Designing an antibody Fv against a tetratricopeptide repeat protein

The target, a tetratricopeptide repeat protein from Bryobacteraceae, or possibly one domain of it: MSRLEAVRALVAQDPTNSRIRFMLCMEYLGASDWQQAVSELKELLARDANYVAAYYQAGRASEELGEEDAARAFYRDGIDAARRTGDAHALSELQAALDILG

The starting antibody Fv: VH: DVQLQESGPSLVKPSQTLSLTCSVTGDSRSSNSLSWIRKFPGNRLEYMGYVFGKRRTYYNPSLKSRISITRDTSKNQYYLDLNSVTTEDTATYYCANFALDYWGQGTLVTVSA VL: DIVLTQSPATLSVTPGNSVSLSCRASQSFEGFLHWYQQKSHESPRLLIKYADIRESGIPSRFRGRGRGTRFRLSINSVETEDFGMYFCQQSDSDPVTFGGGTKLEIK

Folding the sequences together gives this model.
Amino acid sequence: MSRLEAVRALVAQDPTNSRIRFMLCMEYLGASDWQQAVSELKELLARDANYVAAYYQAGRASEELGEEDAARAFYRDGIDAARRTGDAHALSELQAALDILG
Amino acid sequence: DVQLQESGPSLVKPSQTLSLTCSVTGDSRSSNSLSWIRKFPGNRLEYMGYVFGKRRTYYNPSLKSRISITRDTSKNQYYLDLNSVTTEDTATYYCANFALDYWGQGTLVTVSA
Amino acid sequence: DIVLTQSPATLSVTPGNSVSLSCRASQSFEGFLHWYQQKSHESPRLLIKYADIRESGIPSRFRGRGRGTRFRLSINSVETEDFGMYFCQQSDSDPVTFGGGTKLEIK
């Protein structure tokens, strides 16, 4: 069984677990499945808006899809979440990504 | 919170089967999967395998067919069996979840004649 | 199997100074590299996941970096509670593998 298949099954058994769903998102990103990654990251963030790492990953995946307006929105929302949670390193990383997009 | 606790013998003779139990307490949602890892003298860590769901397993090829990982869902327990042990199987054995972010305390098993 | 080579094997440091620990992979992979701390008589504790994402509750002085085959864990202003073993681990392919460890000890 592949790691992707294993993580997908774990999400199915515990669908509200942000940590496990983030693992699934990372598996899709590693496979260059940008569309599925964004879909899962949106689901994660709808349930857990303070999962700061998910915003950066969603922005990156949106850039790969050529969806720059979506990427900017994820980065801006991520900056807000990083401020709410006091995550200065994530804030800096998100700001840099947003700046690069212009 | 989830808590993992290994239990079993601390001494096993060569050629016997090493059998360990991992007991899971706390939030049942995080008990859907379990991994076994061992740490040899000298700090080398080896991933042994995992089980999740009813019978879906993965075993490290380095252990070949010597390893079996099973689950008793009614007791919230997982089991490691390692057949035909040698002194090279002396290690501290840990159970952990699939993501390897929750680990038990570990139990030292010595294989000695 | 992917081999992870950690260096140095031992790193002696005076508290307050900063250190960098190295993990080198035998093949390239994208960010599926994680860092653990293990103190004497304790189980491993996840510090950094996916190369640069700090686990919840981990102090900001811990920072992960890297991609491809070269990964680093930095600890700024080492505190006395930071001494112990540090391991990298990859989850790019099965079996997952660990580095040989770096022992961080007081100078």

The site is mostly helical. The Fv's heavy chain meets target M1, A6, V7, L10 and M23, while its light chain covers target F22, M26, E27 and G30. Target arginines R3 and R19 form salt bridges with acidic antibody residues. Numbering is sequential along each chain. Every structure and binding effect here is computed, and nothing has been measured.

1. Q: Heavy-chain F52, in CDR-H2, rests against target M1, A6, A9 and L10. Would F52L strengthen the binder's grip on the target? A: Yes, predicted binding is far stronger. Leucine keeps M1, A6 and L10 but gives up A9, and heavy-chain R29 gains a salt bridge with target D14. A smaller, branched side chain may fit this aliphatic surface better than a flat ring, though the new bridge could also contribute. This variant becomes the running best.

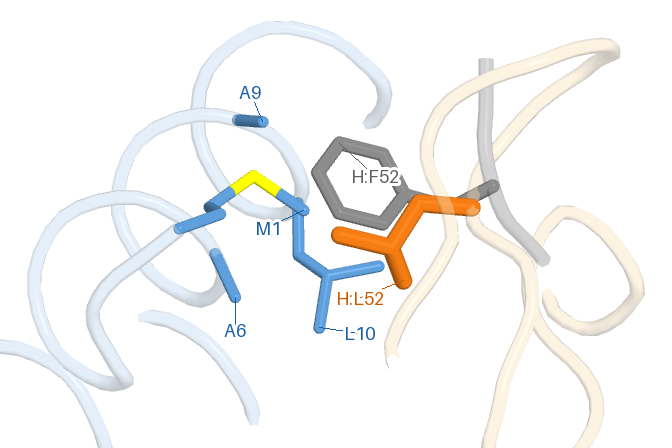
Heavy-chain F52L beside target M1, A6, A9 and L10, with the old side chain gray, the new one orange and target residues blue. Throughout, dashed lines are the polar contacts of just the one model drawn; some don't hold up in repeat predictions, and the text doesn't count them.

2. Q: Light-chain V96, in CDR-L3, only grazes target R3. Does V96L undermine what the running best does well? A: No, it is predicted to keep pace. The longer leucine reaches R3 properly, while heavy-chain R29 loses its packing against target D14. The added contact brings no net benefit, and V96 stays.

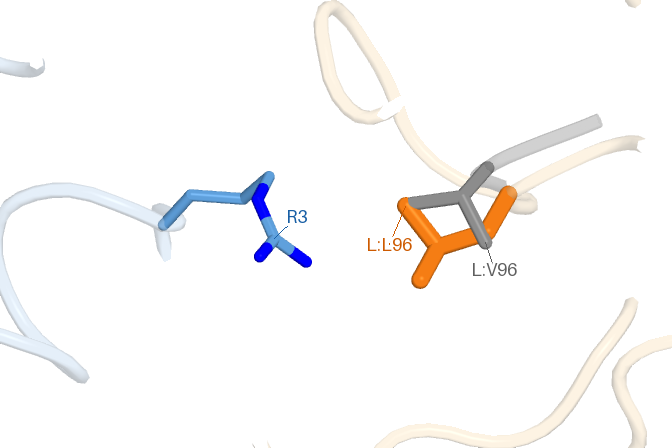
Light-chain V96L with target R3.

3. Q: Light-chain S91, in CDR-L3, makes a backbone hydrogen bond to target R3. Is the S91W variant worse at binding than the running best? A: Yes, it is predicted to be far worse. Tryptophan keeps the hydrogen bond and presses against target R3 and M23. However, light-chain D94 loses its packing and salt bridge with R3, and heavy-chain A99 loses M23. The bulky ring probably crowds out these neighbours, so S91 stays.

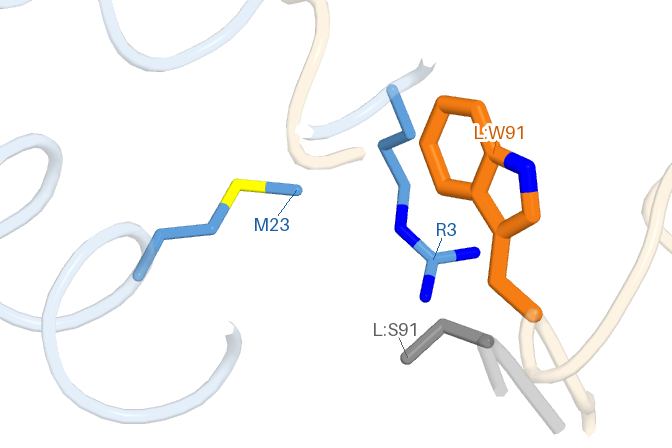
Light-chain S91W with target R3 and M23.

4. Q: Light-chain E55, in CDR-L2, forms a salt bridge with target R19. Would E55Y disrupt binding? A: Yes, predicted binding suffers badly. The variant cannot be placed reliably on the target, so its contacts are unknown. Tyrosine removes a negative charge where R19 lies near the similarly positive light-chain K49, and the glutamate may be needed to offset that repulsion. E55 stays.

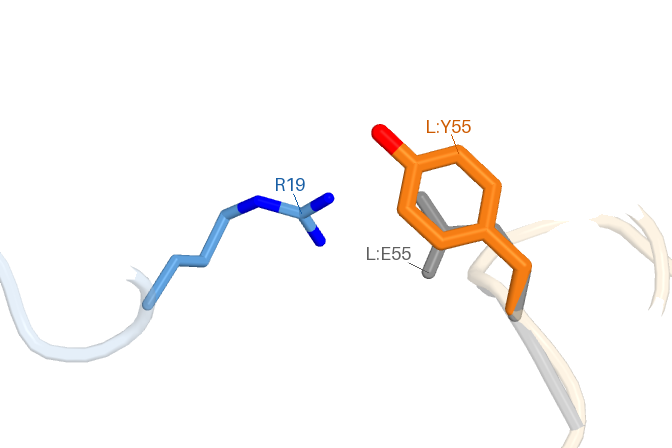
Light-chain E55Y with target R19, the variant laid onto the earlier design's pose.

5. Q: Light-chain G31, in CDR-L1, has no lasting contact with the target. Would G31F tighten the grip? A: Yes, it plainly strengthens predicted binding. The ring settles against target M26, L29 and G30, probably burying nonpolar surface that glycine cannot reach. The gain comes even though heavy-chain R29 loses its packing and salt bridge with target D14. This variant, carrying heavy-chain F52L and light-chain G31F, becomes the running best.

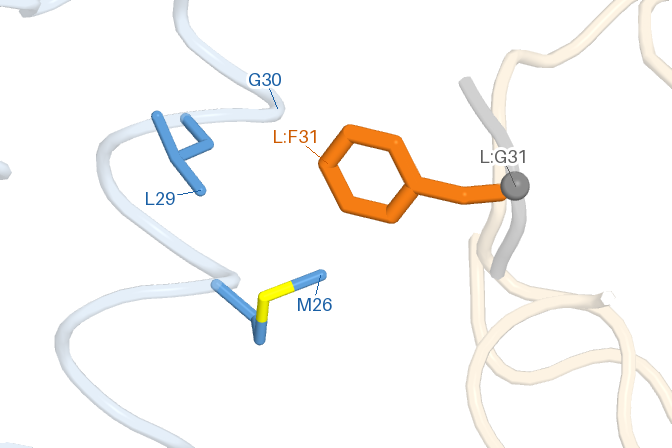
Light-chain G31F with target M26, L29 and G30.

6. Q: Heavy-chain S30, in CDR-H1, brushes target D14 and N17. Does S30D undermine the running best? A: No, modelled binding stays level. Aspartate only skims target N17 and I20. Heavy-chain R29 regains its packing against D14, while heavy-chain L52 loses target M1. The position seems too peripheral for the added charge to matter, and S30 stays.

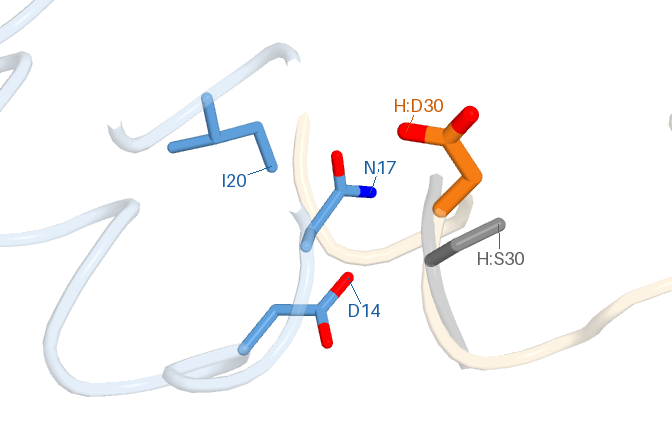
Heavy-chain S30D with target D14, N17 and I20.

7. Q: Heavy-chain A99, in CDR-H3, sits against target M23. Is the A99G variant a poorer binder than the running best? A: No, the two are predicted to be about equivalent. Glycine hardly reaches M23, but heavy-chain D101 gains packing against target R19. Either the methyl group contributes little or the new contact makes up for it. A99 stays.

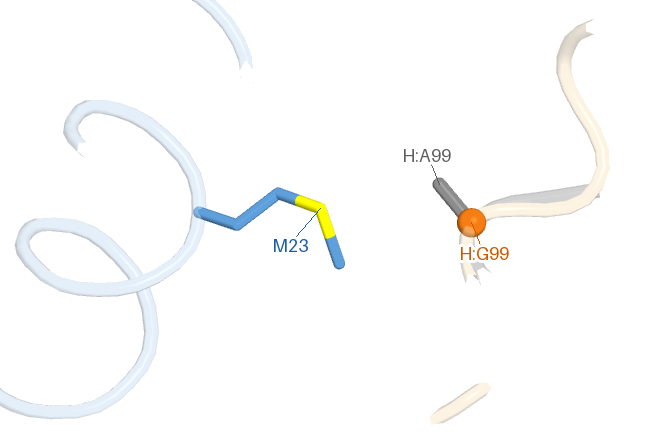
Heavy-chain A99G with target M23.

8. Q: Heavy-chain N32, in CDR-H1, leans on target Q13. Would N32G disrupt binding? A: No, binding looks undisturbed in the prediction. With the side chain gone, only a faint touch on Q13 remains, which suggests that this contact carries little weight. N32 stays.

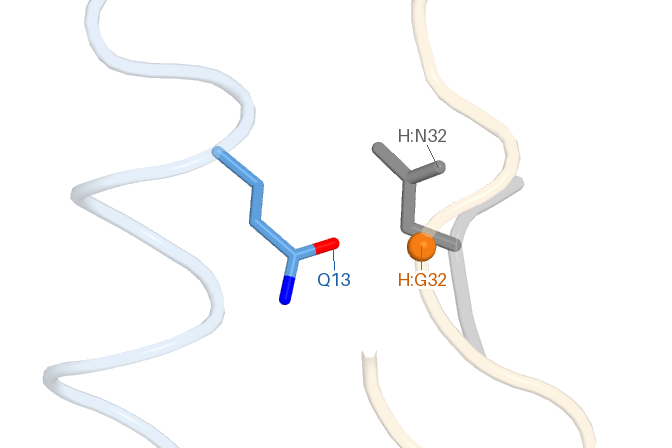
Heavy-chain N32G with target Q13.

9. Q: Light-chain D92, in CDR-L3, makes only glancing contact with target R3. Would D92G strengthen the grip? A: No, predicted binding stays roughly where it was. Glycine has no persistent contact with the target. Being near an arginine does not make an acid important, and here the salt bridge to R3 comes from light-chain D94. D92 stays.

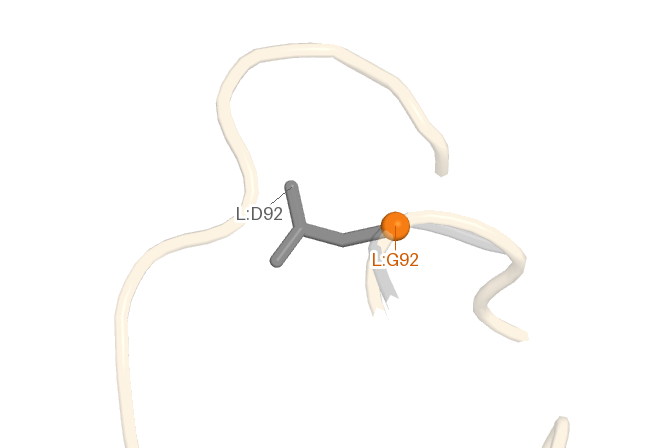
Light-chain D92G, with no target residue close enough to be drawn.

10. Q: Light-chain F32, in CDR-L1, lies across target M26, E27 and G30. Does F32S undermine what the running best does well? A: Yes, it severely weakens predicted binding. Serine just brushes E27. Farther away, heavy-chain Y50 and L52 lose target M1, and light-chain R54 loses a salt bridge with target D87. The ring probably both covers the helix surface, where G30 leaves room for it, and steadies the whole Fv. F32 stays.

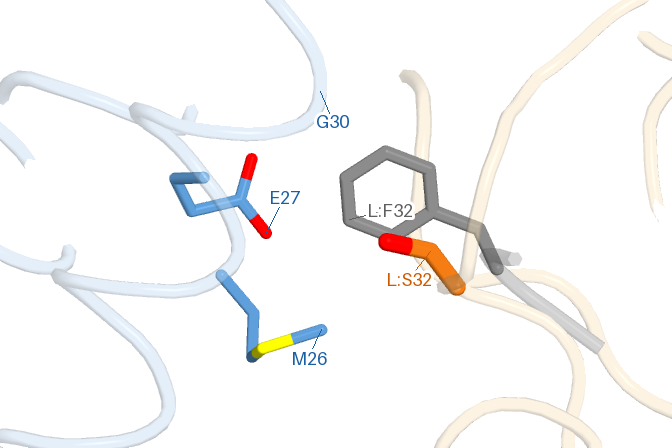
Light-chain F32S with target M26, E27 and G30.

11. Q: Heavy-chain N32 rests its amide side chain against target Q13. Is the N32L variant worse at binding than the running best? A: No, it is computed to be about as good. Leucine also rests on Q13, so a nonpolar side chain seems to serve as well as a polar one. The bridge from light-chain R54 to target D87 disappears here too, suggesting that it is dispensable. N32 stays.

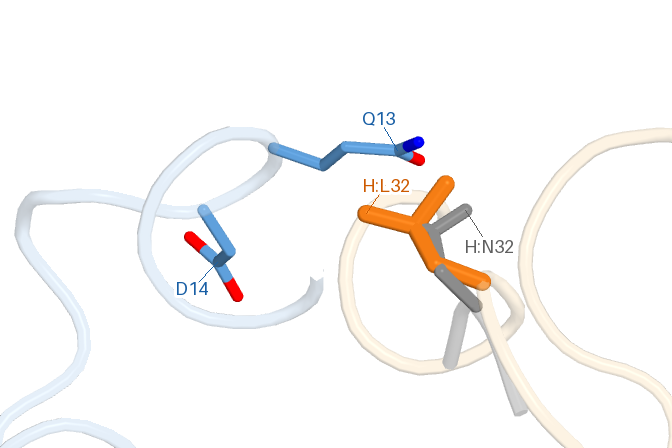
Heavy-chain N32L with target Q13 and D14.

12. Q: Would N32T, at the same heavy-chain position against target Q13, disrupt binding? A: No, modelled binding is essentially unchanged. Threonine makes a hydrogen bond to Q13, perhaps worth little because water can supply a similar one. With glycine, leucine and threonine all matching asparagine, the position appears tolerant. N32 stays.

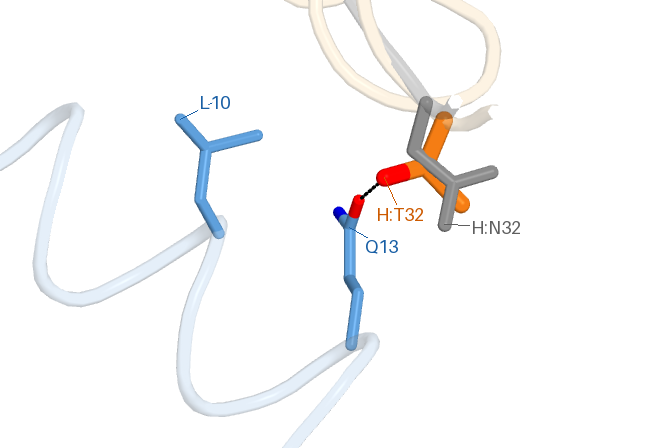
Heavy-chain N32T with target L10 and Q13.

13. Q: Light-chain Y50, in CDR-L2, nestles against target F22 and M26. Would Y50S improve the binder's hold? A: No, the predicted grip is far weaker. Serine loses F22 and scarcely reaches M26, and the bridge from light-chain R54 to target D87 is again absent. Serine offers a hydroxyl but no ring, so the likely cost is uncovered hydrophobic surface. Y50 stays.

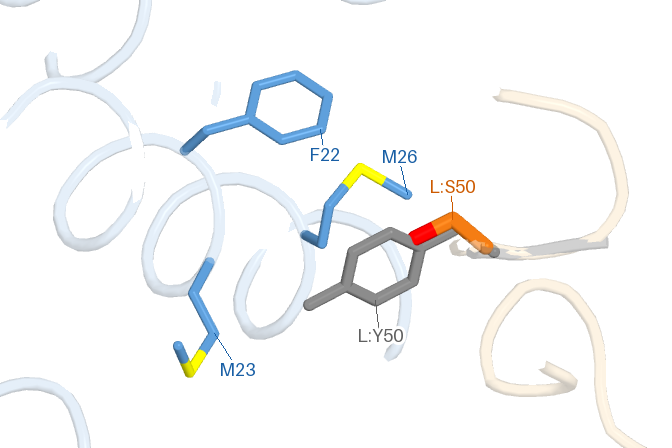
Light-chain Y50S with target F22, M23 and M26.

14. Q: Heavy-chain D101, in CDR-H3, forms a salt bridge with target R19. Does D101Y undermine the running best? A: No, it keeps pace in the prediction. Tyrosine trades the bridge for packing against target R19 and M23. That packing may repay the loss, and light-chain E55 is still there to supply a negative charge. D101 stays.

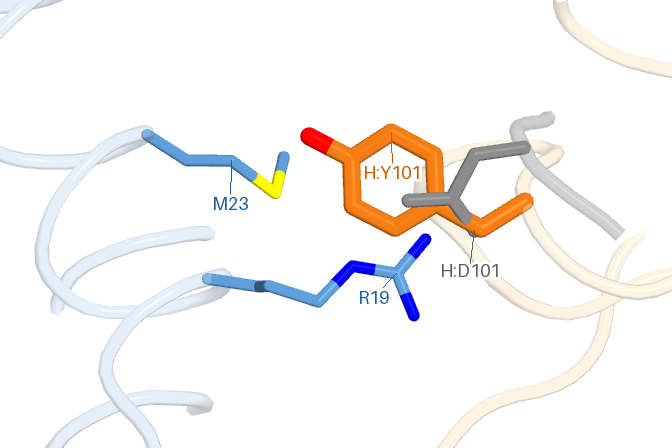
Heavy-chain D101Y with target R19 and M23.

15. Q: Light-chain S91 hydrogen-bonds to target R3 through the backbone. Is the S91R variant worse at binding than the running best? A: Yes, its predicted binding is much worse. Arginine keeps that bond and lies against R3, and light-chain D92 gains a backbone hydrogen bond to R3. But heavy-chain F98 loses R3, and light-chain D94 loses both its packing and its salt bridge there. Like-charge repulsion may contribute, but neutral tryptophan breaks the same bridge, so bulk is the likelier shared cause. S91 stays.

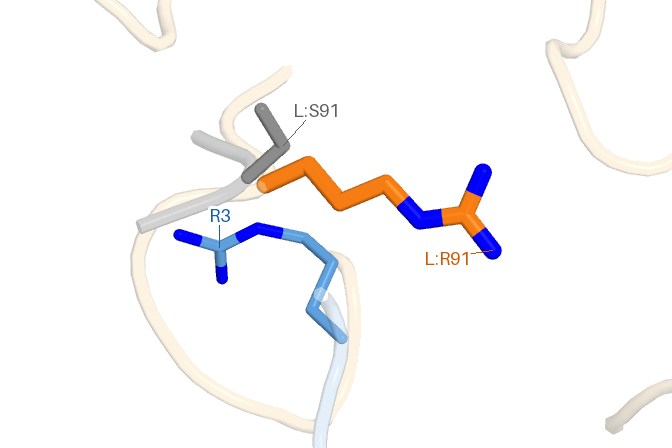
Light-chain S91R with target R3.

The best design overall carries heavy-chain F52L and light-chain G31F. It is predicted to bind far better than the starting Fv, and its interface is modelled with confidence.

Its sequence: VH: DVQLQESGPSLVKPSQTLSLTCSVTGDSRSSNSLSWIRKFPGNRLEYMGYVLGKRRTYYNPSLKSRISITRDTSKNQYYLDLNSVTTEDTATYYCANFALDYWGQGTLVTVSA VL: DIVLTQSPATLSVTPGNSVSLSCRASQSFEFFLHWYQQKSHESPRLLIKYADIRESGIPSRFRGRGRGTRFRLSINSVETEDFGMYFCQQSDSDPVTFGGGTKLEIK

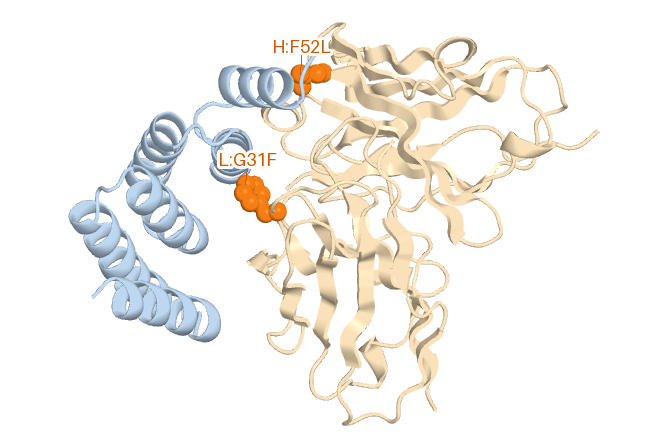
The whole final complex, with the target pale blue, the binder pale orange and the side chains that differ from the start as orange spheres.

What does this target want from a binder? The predictions favor aromatic cover over target F22, M26, L29 and G30, supplied by light-chain F31, F32 and Y50. Against target M1, A6 and L10, they prefer leucine to phenylalanine at heavy-chain position 52. Heavy-chain F98 spans target R3, A6, V7, L10 and M23 and looks central, although no variant tests it.

Around the target's arginines, the predictions favor an acid at light-chain position 55 for R19, and a small residue at light-chain position 91, which appears to leave room for light-chain D94 to pair with R3. Heavy-chain positions 30, 32, 99 and 101 and light-chain positions 92 and 96 accept the changes tried without clear gain or loss.

The changes to avoid, by these predictions, are shrinking light-chain F32 or Y50 to serine, replacing light-chain E55 with tyrosine, and putting a bulky side chain at light-chain position 91, even when it makes new contacts of its own.